The target is an addiction module antidote protein of the HigA family, from the Terrabacteria group (the sequence may be a single domain of it).

Target sequence: MATSVPIRPGIAVPPGETLAEELEARGLTQRALALRIGKSSRVVNAICRGERAINADTALALESALDGLSAEFWLRLQSDYDLTVARLRARTGKAVS

Starting binder sequence: DDDEDEEEIKRILVKLQYILYYARDYNRRWNVKLARKLLRRLRRIIRRMRRANPQDPRVRRFEREYGEEIEELEARIEEIERAA

Computed backbone of the complex, before any changes:
């Protein structure tokens, strides 16, 4: 029986880094992915660089293009990233007073 | 440099956690292949740190803090491979 592994609250990892690792492991270029999901290579590159969020439409497209990774997986990664960034900002912002 | 190495280790651990636990409904060879690649990268970083300073207290701290987690992640990979 697998135990739950806690999320690391001090480290913000954009989901695009995981996407870039998956593309490399599968031998897919960003251009090839862009064609599969109906997005420009510029959009895919921005996601991989962590400059653009993965929204629900993109998550569904990634699910269809990348076997074994559901839309829920991508949205979970995005949600955890957003929360981690917000918590880190709150930690730094607490020095204001 | 050394702070960058520690941050990279932590980033790899986060990626391994997501791939091995959040994608577990999809026992695909790509996810196991990536997990093993990431684990090898993590171990390479630790070996580089130990080689640069064999008495490095950061290496001992990493083994104490992450050693059990790394073993658990490796066991998870084996579990997924066995269940496939």
């Amino acid at each position: 029986m697998a135990t739950s592994v806690p999320i690391r609250p001090g480290i913000a990892v954009p989901p695009g880094e995981t996407l870039a690792e998956e593309l490399e492991a599968r031998g897919l270029t960003q251009r090839a992915l862009a064609l599969r999901i109906g997005k420009s290579s510029r959009v895919v590159n921005a996601i991989c660089r962590g400059e653009r969020a993965i929204n629900a439409d993109t998550a569904l497209a990634l699910e269809s293009a990348l076997d074994g990774l559901s839309a829920e997986f991508w949205l979970r990664l995005q949600s955890d990233y957003d929360l981690t960034v917000a918590r880190l900002r709150a930690r730094t912002g607490k020095a204001v007073s | 440099d050394d702070d960058e190495d520690e941050e990279e280790i932590k980033r790899i651990l986060v990626k391994l956690q997501y791939i091995l636990y959040y994608a577990r409904d999809y026992n695909r060879r790509w996810n196991v292949k990536l997990a093993r690649k990431l684990l090898r990268r993590l171990r390479r970083i630790i070996r580089r740190m130990r080689r640069a300073n064999p008495q490095d207290p950061r290496v001992r701290r990493f083994e104490r803090e992450y050693g059990e987690e790394i073993e658990e992640l490796e066991a998870r990979i084996e579990e997924i491979e066995r269940a496939a």

All structures and binding effects described here come from computation, and none is an experimental result.

## Variant 1: position 15

Isoleucine in place of Lys15, in the binder's first helix, is predicted to be advantageous. The lysine lies against the target's Val13 and forms salt bridges with Glu17 and Glu21, whereas isoleucine only grazes Val13, Glu17 and Thr18. Binder Gln17 gains contact with target Ile7. A compact hydrophobic side chain may let the helix settle better, outweighing the lost charge pairs. This variant becomes the template, the best design so far and the basis for further edits.

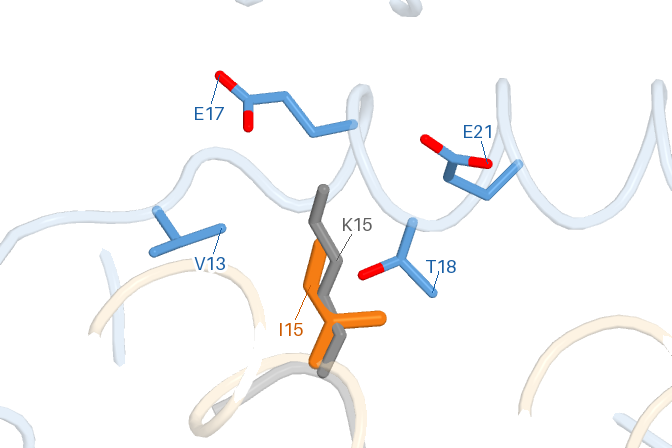
Isoleucine in place of Lys15 near target Val13, Glu17, Thr18 and Glu21, with the old side chain gray, the new one orange and target residues blue. Throughout, dashed lines are the polar contacts of just the one model drawn; the text counts only contacts that most of the models share.

## Variant 2: position 31

Methionine in place of Asn31, in the loop after the first helix, makes little predicted difference and is not kept. The asparagine only brushes the target's Glu22 and Leu69, so little appears lost when methionine finds no lasting partner.

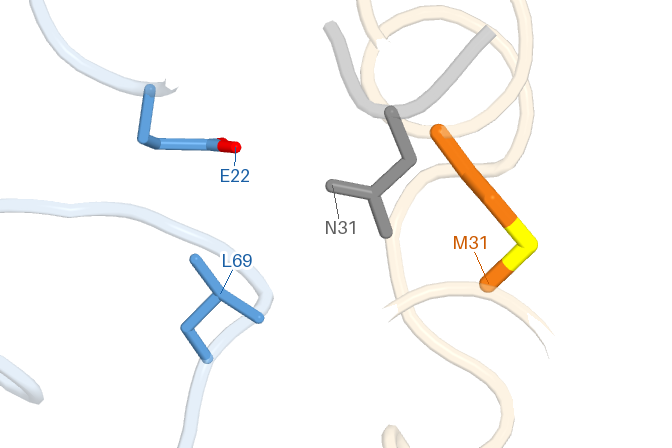
Methionine in place of Asn31, with target Glu22 and Leu69.

## Variant 3: positions 13 and 34

Valine in place of Leu13 and methionine in place of Leu34 are predicted to be tolerated. Neither residue at first-helix position 13 holds a contact here. In the second helix, methionine covers the target's Glu21, Glu22 and Ala25 just as leucine does. The template stands.

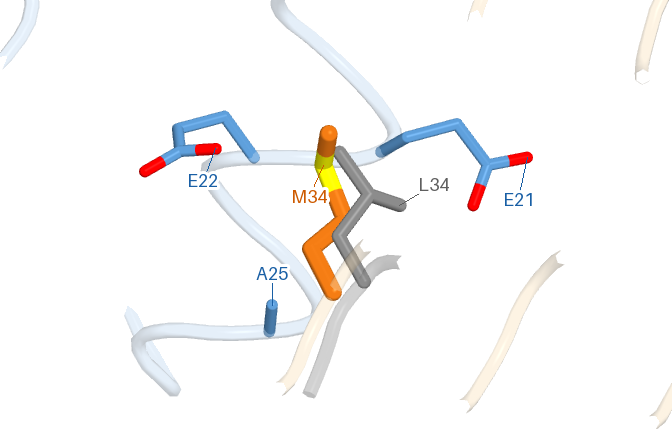
Methionine in place of Leu34, with target Glu21, Glu22 and Ala25.

## Variant 4: positions 10 and 26

With glutamate in place of Lys10 and arginine in place of Tyr26, both in the first helix, the design comes out far behind in the prediction and is dropped. It has no reliable docked position. In the template, Lys10 rests on the target's Ile11 and Tyr26 has no stable partner. The charge reversal or the lost ring could be responsible.

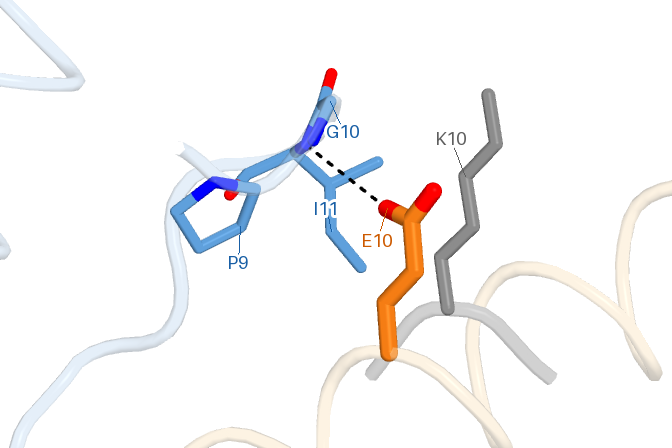
Glutamate in place of Lys10, with target Pro9, Gly10 and Ile11.

## Variant 5: positions 15 and 37

Leucine in place of Ile15, together with methionine in place of Lys37, is predicted to be severely damaging and is discarded. The binder can no longer be placed with confidence. Methionine cannot make the salt bridge from second-helix Lys37 to the target's Glu24, while leucine changes the shape presented to Val13, Glu17 and Thr18. Their effects cannot be separated.

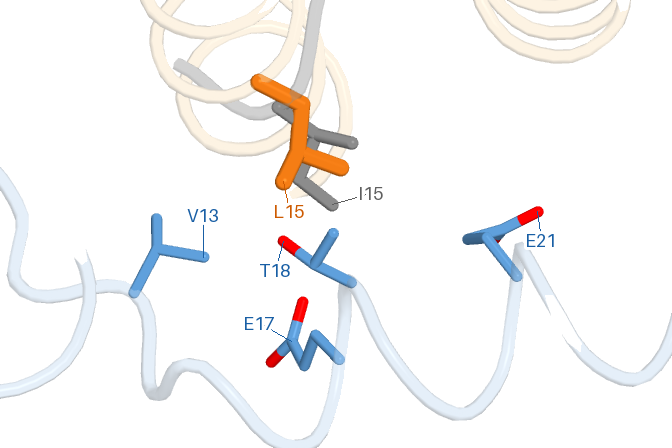
Leucine in place of Ile15, with target Val13, Glu17, Thr18 and Glu21.

## Variant 6: position 11

Glutamine in place of Arg11 comes out far behind in the prediction, so the arginine stays. From the first helix it lies along the target's Val13 and pairs with Glu17. With shorter, neutral glutamine, no convincing binding arrangement emerges, suggesting that arginine's reach and charge help anchor the helix.

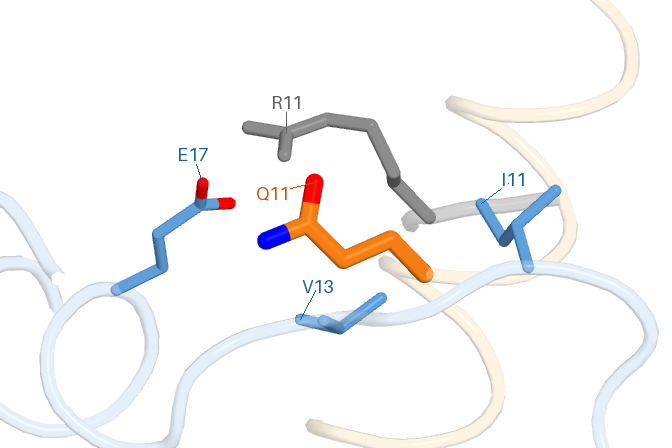
Glutamine in place of Arg11, overlaid on the template's pose, with target Ile11, Val13 and Glu17.

## Variant 7: positions 19 and 23

Valine in place of Ile19 and phenylalanine in place of Ala23, both in the first helix, are predicted to be damaging and are not adopted. Ile19's faint contact with the target's Glu22 disappears. Alanine sits against the target's Phe73, but the much larger ring finds no settled contact, perhaps for lack of room. Binder Tyr18 also loses its hydrogen bond to target Asp80.

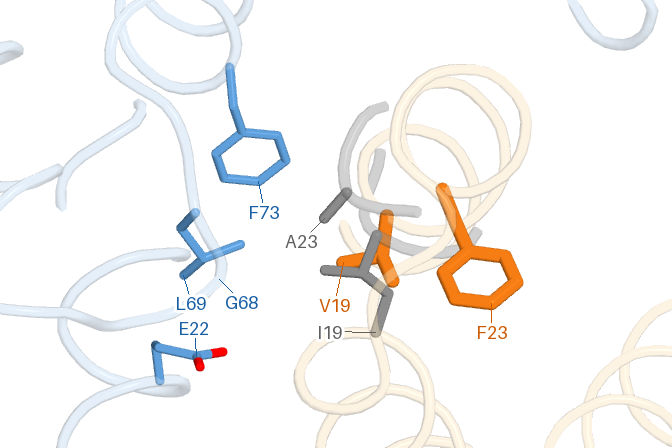
Phenylalanine in place of Ala23 and valine in place of Ile19, with target Glu22, Gly68, Leu69 and Phe73.

## Variant 8: positions 23 and 37

The variant with leucine in place of Ala23 and histidine in place of Lys37 comes out behind in the prediction. Leucine, like phenylalanine, fails to keep the contact with target Phe73. Histidine, short and mostly neutral, trades the salt bridge to target Glu24 for glancing contact with Glu21 and Glu24. Either loss could matter, and neither edit is retained.

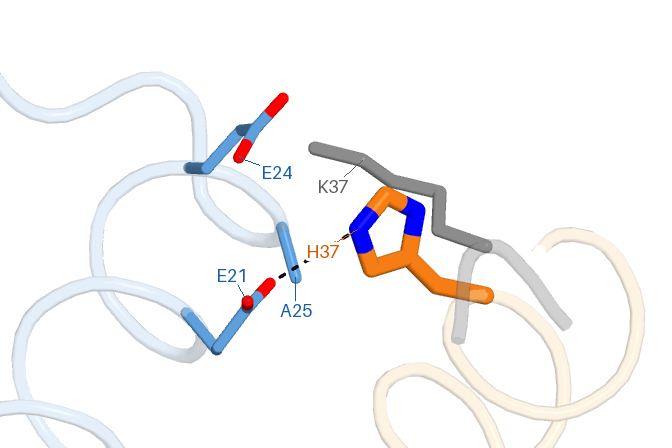
Histidine in place of Lys37, with target Glu21, Glu24 and Ala25.

## Variant 9: positions 11 and 30

Asparagine in place of Arg11 and tyrosine in place of Trp30 are predicted to be highly damaging and are set aside. The binder's placement becomes uncertain. In the template, the loop residue Trp30 leans on the target's Arg26. Losing Arg11's salt bridge to target Glu17 may be explanation enough, given variant 6, so little can be said about the tyrosine.

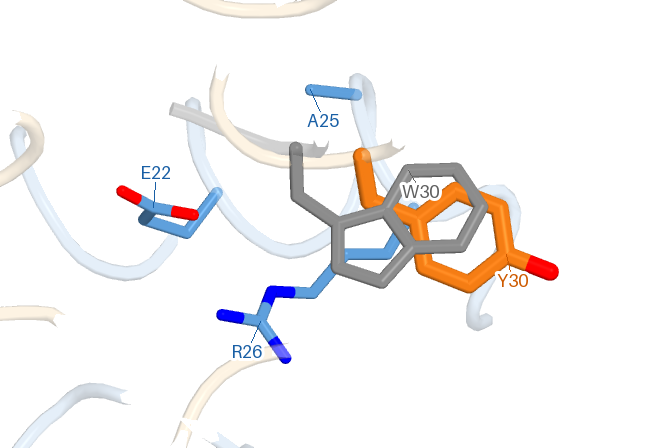
Tyrosine in place of Trp30, overlaid on the template's pose, with target Glu22, Ala25 and Arg26.

## Variant 10: positions 37 and 69

Arginine in place of Lys37, paired with alanine in place of Glu69, comes out ahead in the prediction. Arginine keeps the salt bridge to the target's Glu24 and also lies against that residue. In the third helix, alanine meets target Ile7, where glutamate had no regular partner. Binder Gln17 gains contact with target Pro6 and a hydrogen bond to the Ile7 backbone. Both edits plausibly tighten the fit, and both enter the template.

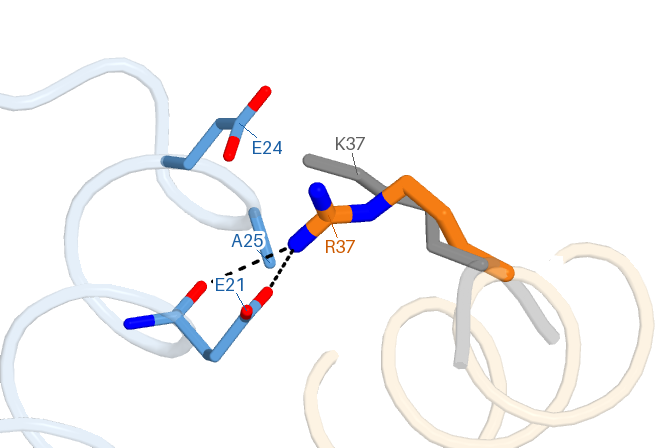
Arginine in place of Lys37, with target Glu21, Glu24 and Ala25.

## Variant 11: position 34

Histidine in place of Leu34 is predicted to be tolerated. It preserves contact with the target's Glu21, Glu22 and Ala25, and hydrogen-bonds to Glu22 and the Glu21 backbone. These bonds bring no clear gain, possibly because they replace bonds to water. The template keeps leucine.

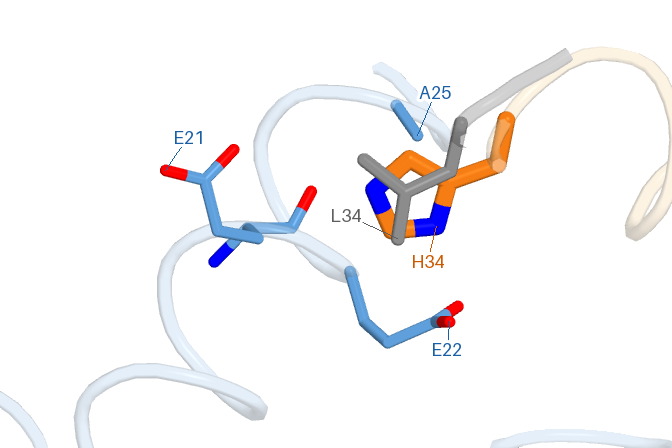
Histidine in place of Leu34, with target Glu21, Glu22 and Ala25.

## Variant 12: positions 25 and 30

Glutamate in place of Asp25 and valine in place of Trp30 are predicted to be advantageous. The longer glutamate reaches from the first helix to touch and hydrogen-bond with the target's Thr3, which aspartate does not engage. Valine gives up the loop's contact with target Arg26. Binder Tyr22 now also meets Thr3, and Tyr26 moves from target Gly68 to Glu72 and Phe73. Either edit could drive this rearrangement, and the pair forms the new template.

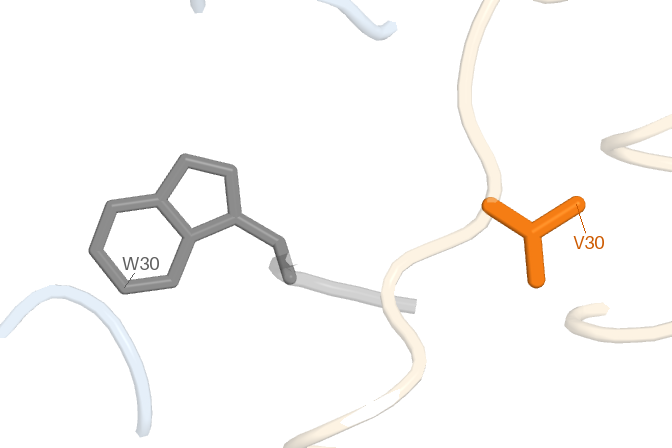
Valine in place of Trp30, with the old binder overlaid on the new pose and no target residue near enough to draw.

## Variant 13: positions 22 and 73

Lysine in place of Tyr22 and phenylalanine in place of Leu73 come out far behind in the prediction and are dropped. The first-helix tyrosine spans the target's Thr3, Phe73, Arg76, Leu77 and Asp80, hydrogen-bonding to Asp80. Lysine retains only Leu77 and brings a positive charge close to Arg76. In the third helix, phenylalanine touches target Ile7 instead of Pro6. The lysine looks the likelier cause, though it is not tested alone.

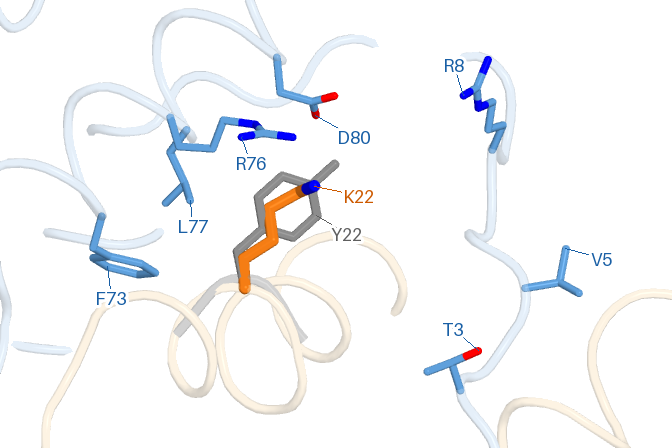
Lysine in place of Tyr22, with target Thr3, Val5, Arg8, Phe73, Arg76, Leu77 and Asp80.

## Variant 14: position 18

Leucine in place of Tyr18, in the first helix, is predicted to be strongly damaging. It still touches the target's Leu77 and Asp80 but cannot hydrogen-bond to Asp80. Binder Tyr22 and Glu25 lose their links to target Thr3 as well. The site seems to need a long side chain with a polar tip, and tyrosine stays.

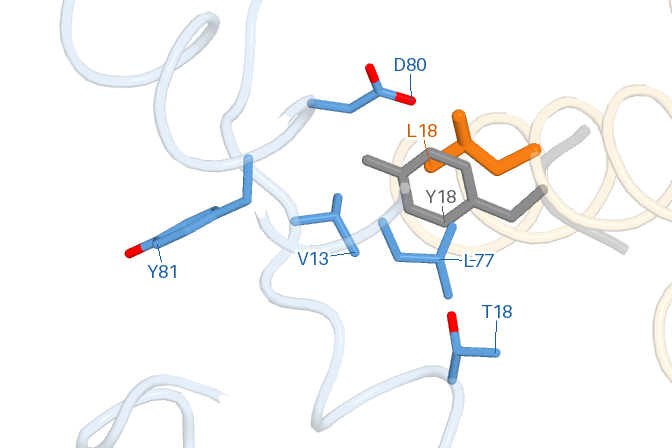
Leucine in place of Tyr18, with target Val13, Thr18, Leu77, Asp80 and Tyr81.

## Variant 15: position 66

With valine in place of Tyr66, the binder comes out behind in the prediction. The third-helix tyrosine rests on the target's Ile7, which valine appears too short to reach. Binder Tyr18 and Tyr21 pick up Ile7, but Lys10 loses target Pro9 and Gln17 loses Val5. The edit is not kept.

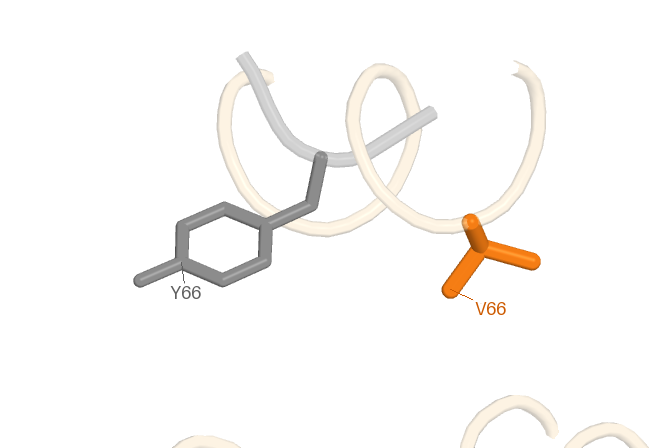
Valine in place of Tyr66, with the old binder overlaid on the new pose and no target residue within drawing range.

## Variant 16: position 37

Leucine in place of Arg37 is predicted to be very damaging and is discarded. In the current template, the arginine pairs with the target's Glu21 and lies on Ala25, while leucine holds no contact. Binder Arg41 gains a salt bridge to target Glu24, but Tyr18 loses its bond to Asp80. Together with variants 5 and 8, this suggests that the acidic patch calls for a long, positive side chain.

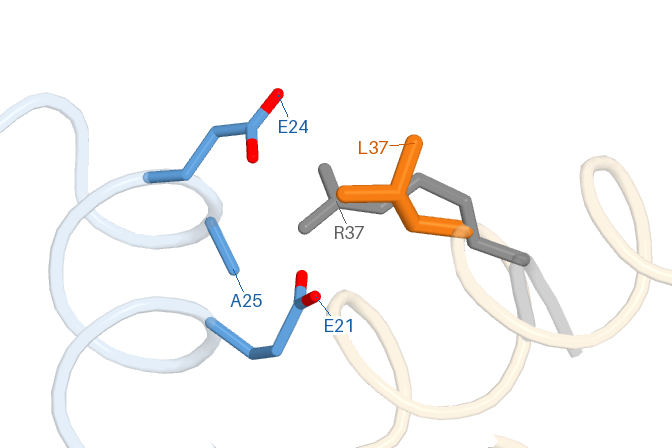
Leucine in place of Arg37, with target Glu21, Glu24 and Ala25.

## Variant 17: positions 18 and 72

Arginine in place of Tyr18 and arginine in place of Glu72 are predicted to be tolerated, leaving the template as it is. Arg18 gives up the target's Asp80 but keeps Leu77, and it hydrogen-bonds to Thr18 and the backbone of Val13 and Pro14. These bonds, which leucine cannot offer, may compensate. Third-helix position 72 touches target Pro6 with either charge.

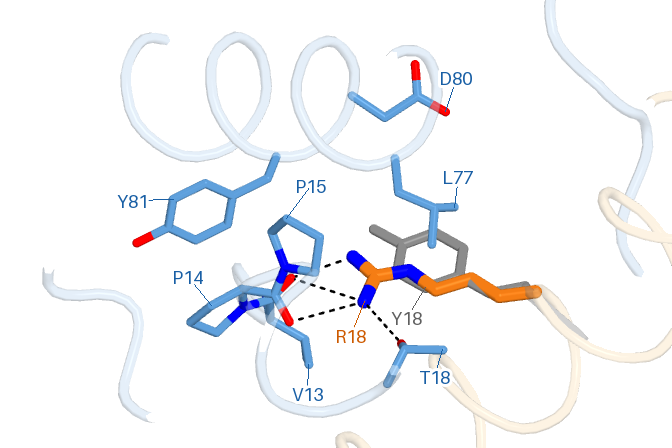
Arginine in place of Tyr18, with target Val13, Pro14, Pro15, Thr18, Leu77, Asp80 and Tyr81.

## Variant 18: positions 27 and 73

Lysine in place of Asn27 and proline in place of Leu73 come out far behind in the prediction and are not adopted. The loop asparagine hydrogen-bonds to the target's Gly68 backbone and Ser70, and nestles against Leu69 and Phe73. Lysine keeps none of this. Proline loses the contact with target Pro6 and may distort the third helix, so either edit could be responsible.

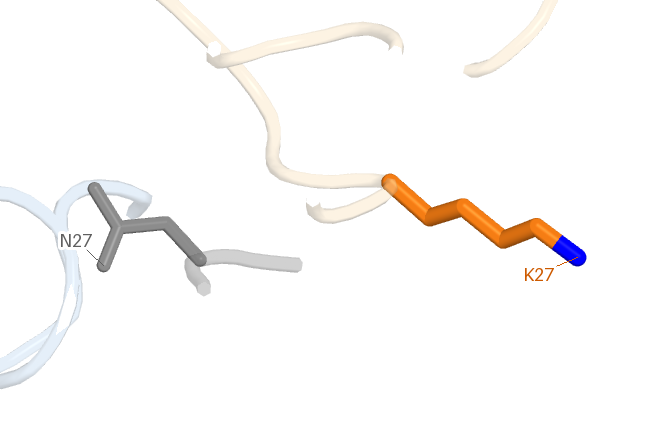
Lysine in place of Asn27, with the old binder overlaid on the new pose and no target residue close enough to show.

## The final design and the target's preferences

Variant 12 is the best design overall, carrying Ile15, Glu25, Val30, Arg37 and Ala69. It comes out far ahead of the start in the prediction, with a confidently modelled interface.

Final binder sequence: DDDEDEEEIKRILVILQYILYYAREYNRRVNVKLARRLLRRLRRIIRRMRRANPQDPRVRRFEREYGEAIEELEARIEEIERAA

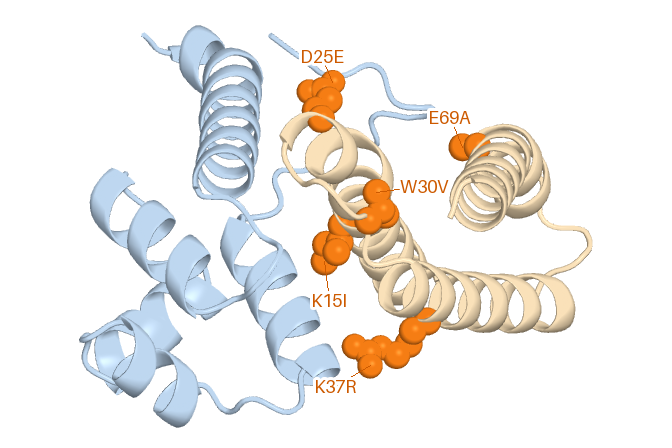
The final complex, with the target pale blue, the binder pale orange and side chains that differ from the start shown as orange spheres.

Along the target's acidic helix, from Glu17 to Glu24, the predictions favor long positive side chains at binder positions 11 and 37, with arginine in both and no neutral substitutes. Between them, hydrophobic isoleucine is preferred to lysine at position 15, and position 34 accepts leucine, methionine or histidine.

Against the target's Phe73, Arg76, Leu77 and Asp80, they favor Tyr18 and Tyr22, which combine broad contact with hydrogen bonding. Position 18 appears to need length and a polar tip. Paired edits suggest, less firmly, keeping position 23 small, retaining Asn27 beside target Ser70, and avoiding a positive charge at position 22.

Along the target's N-terminal stretch, the favored design places Glu25 at Thr3, Gln17 at the Ile7 backbone, Tyr66 and Ala69 on Ile7, and Leu73 on Pro6. Here the predictions argue against shrinking Tyr66 and, more tentatively, against putting proline in the third helix.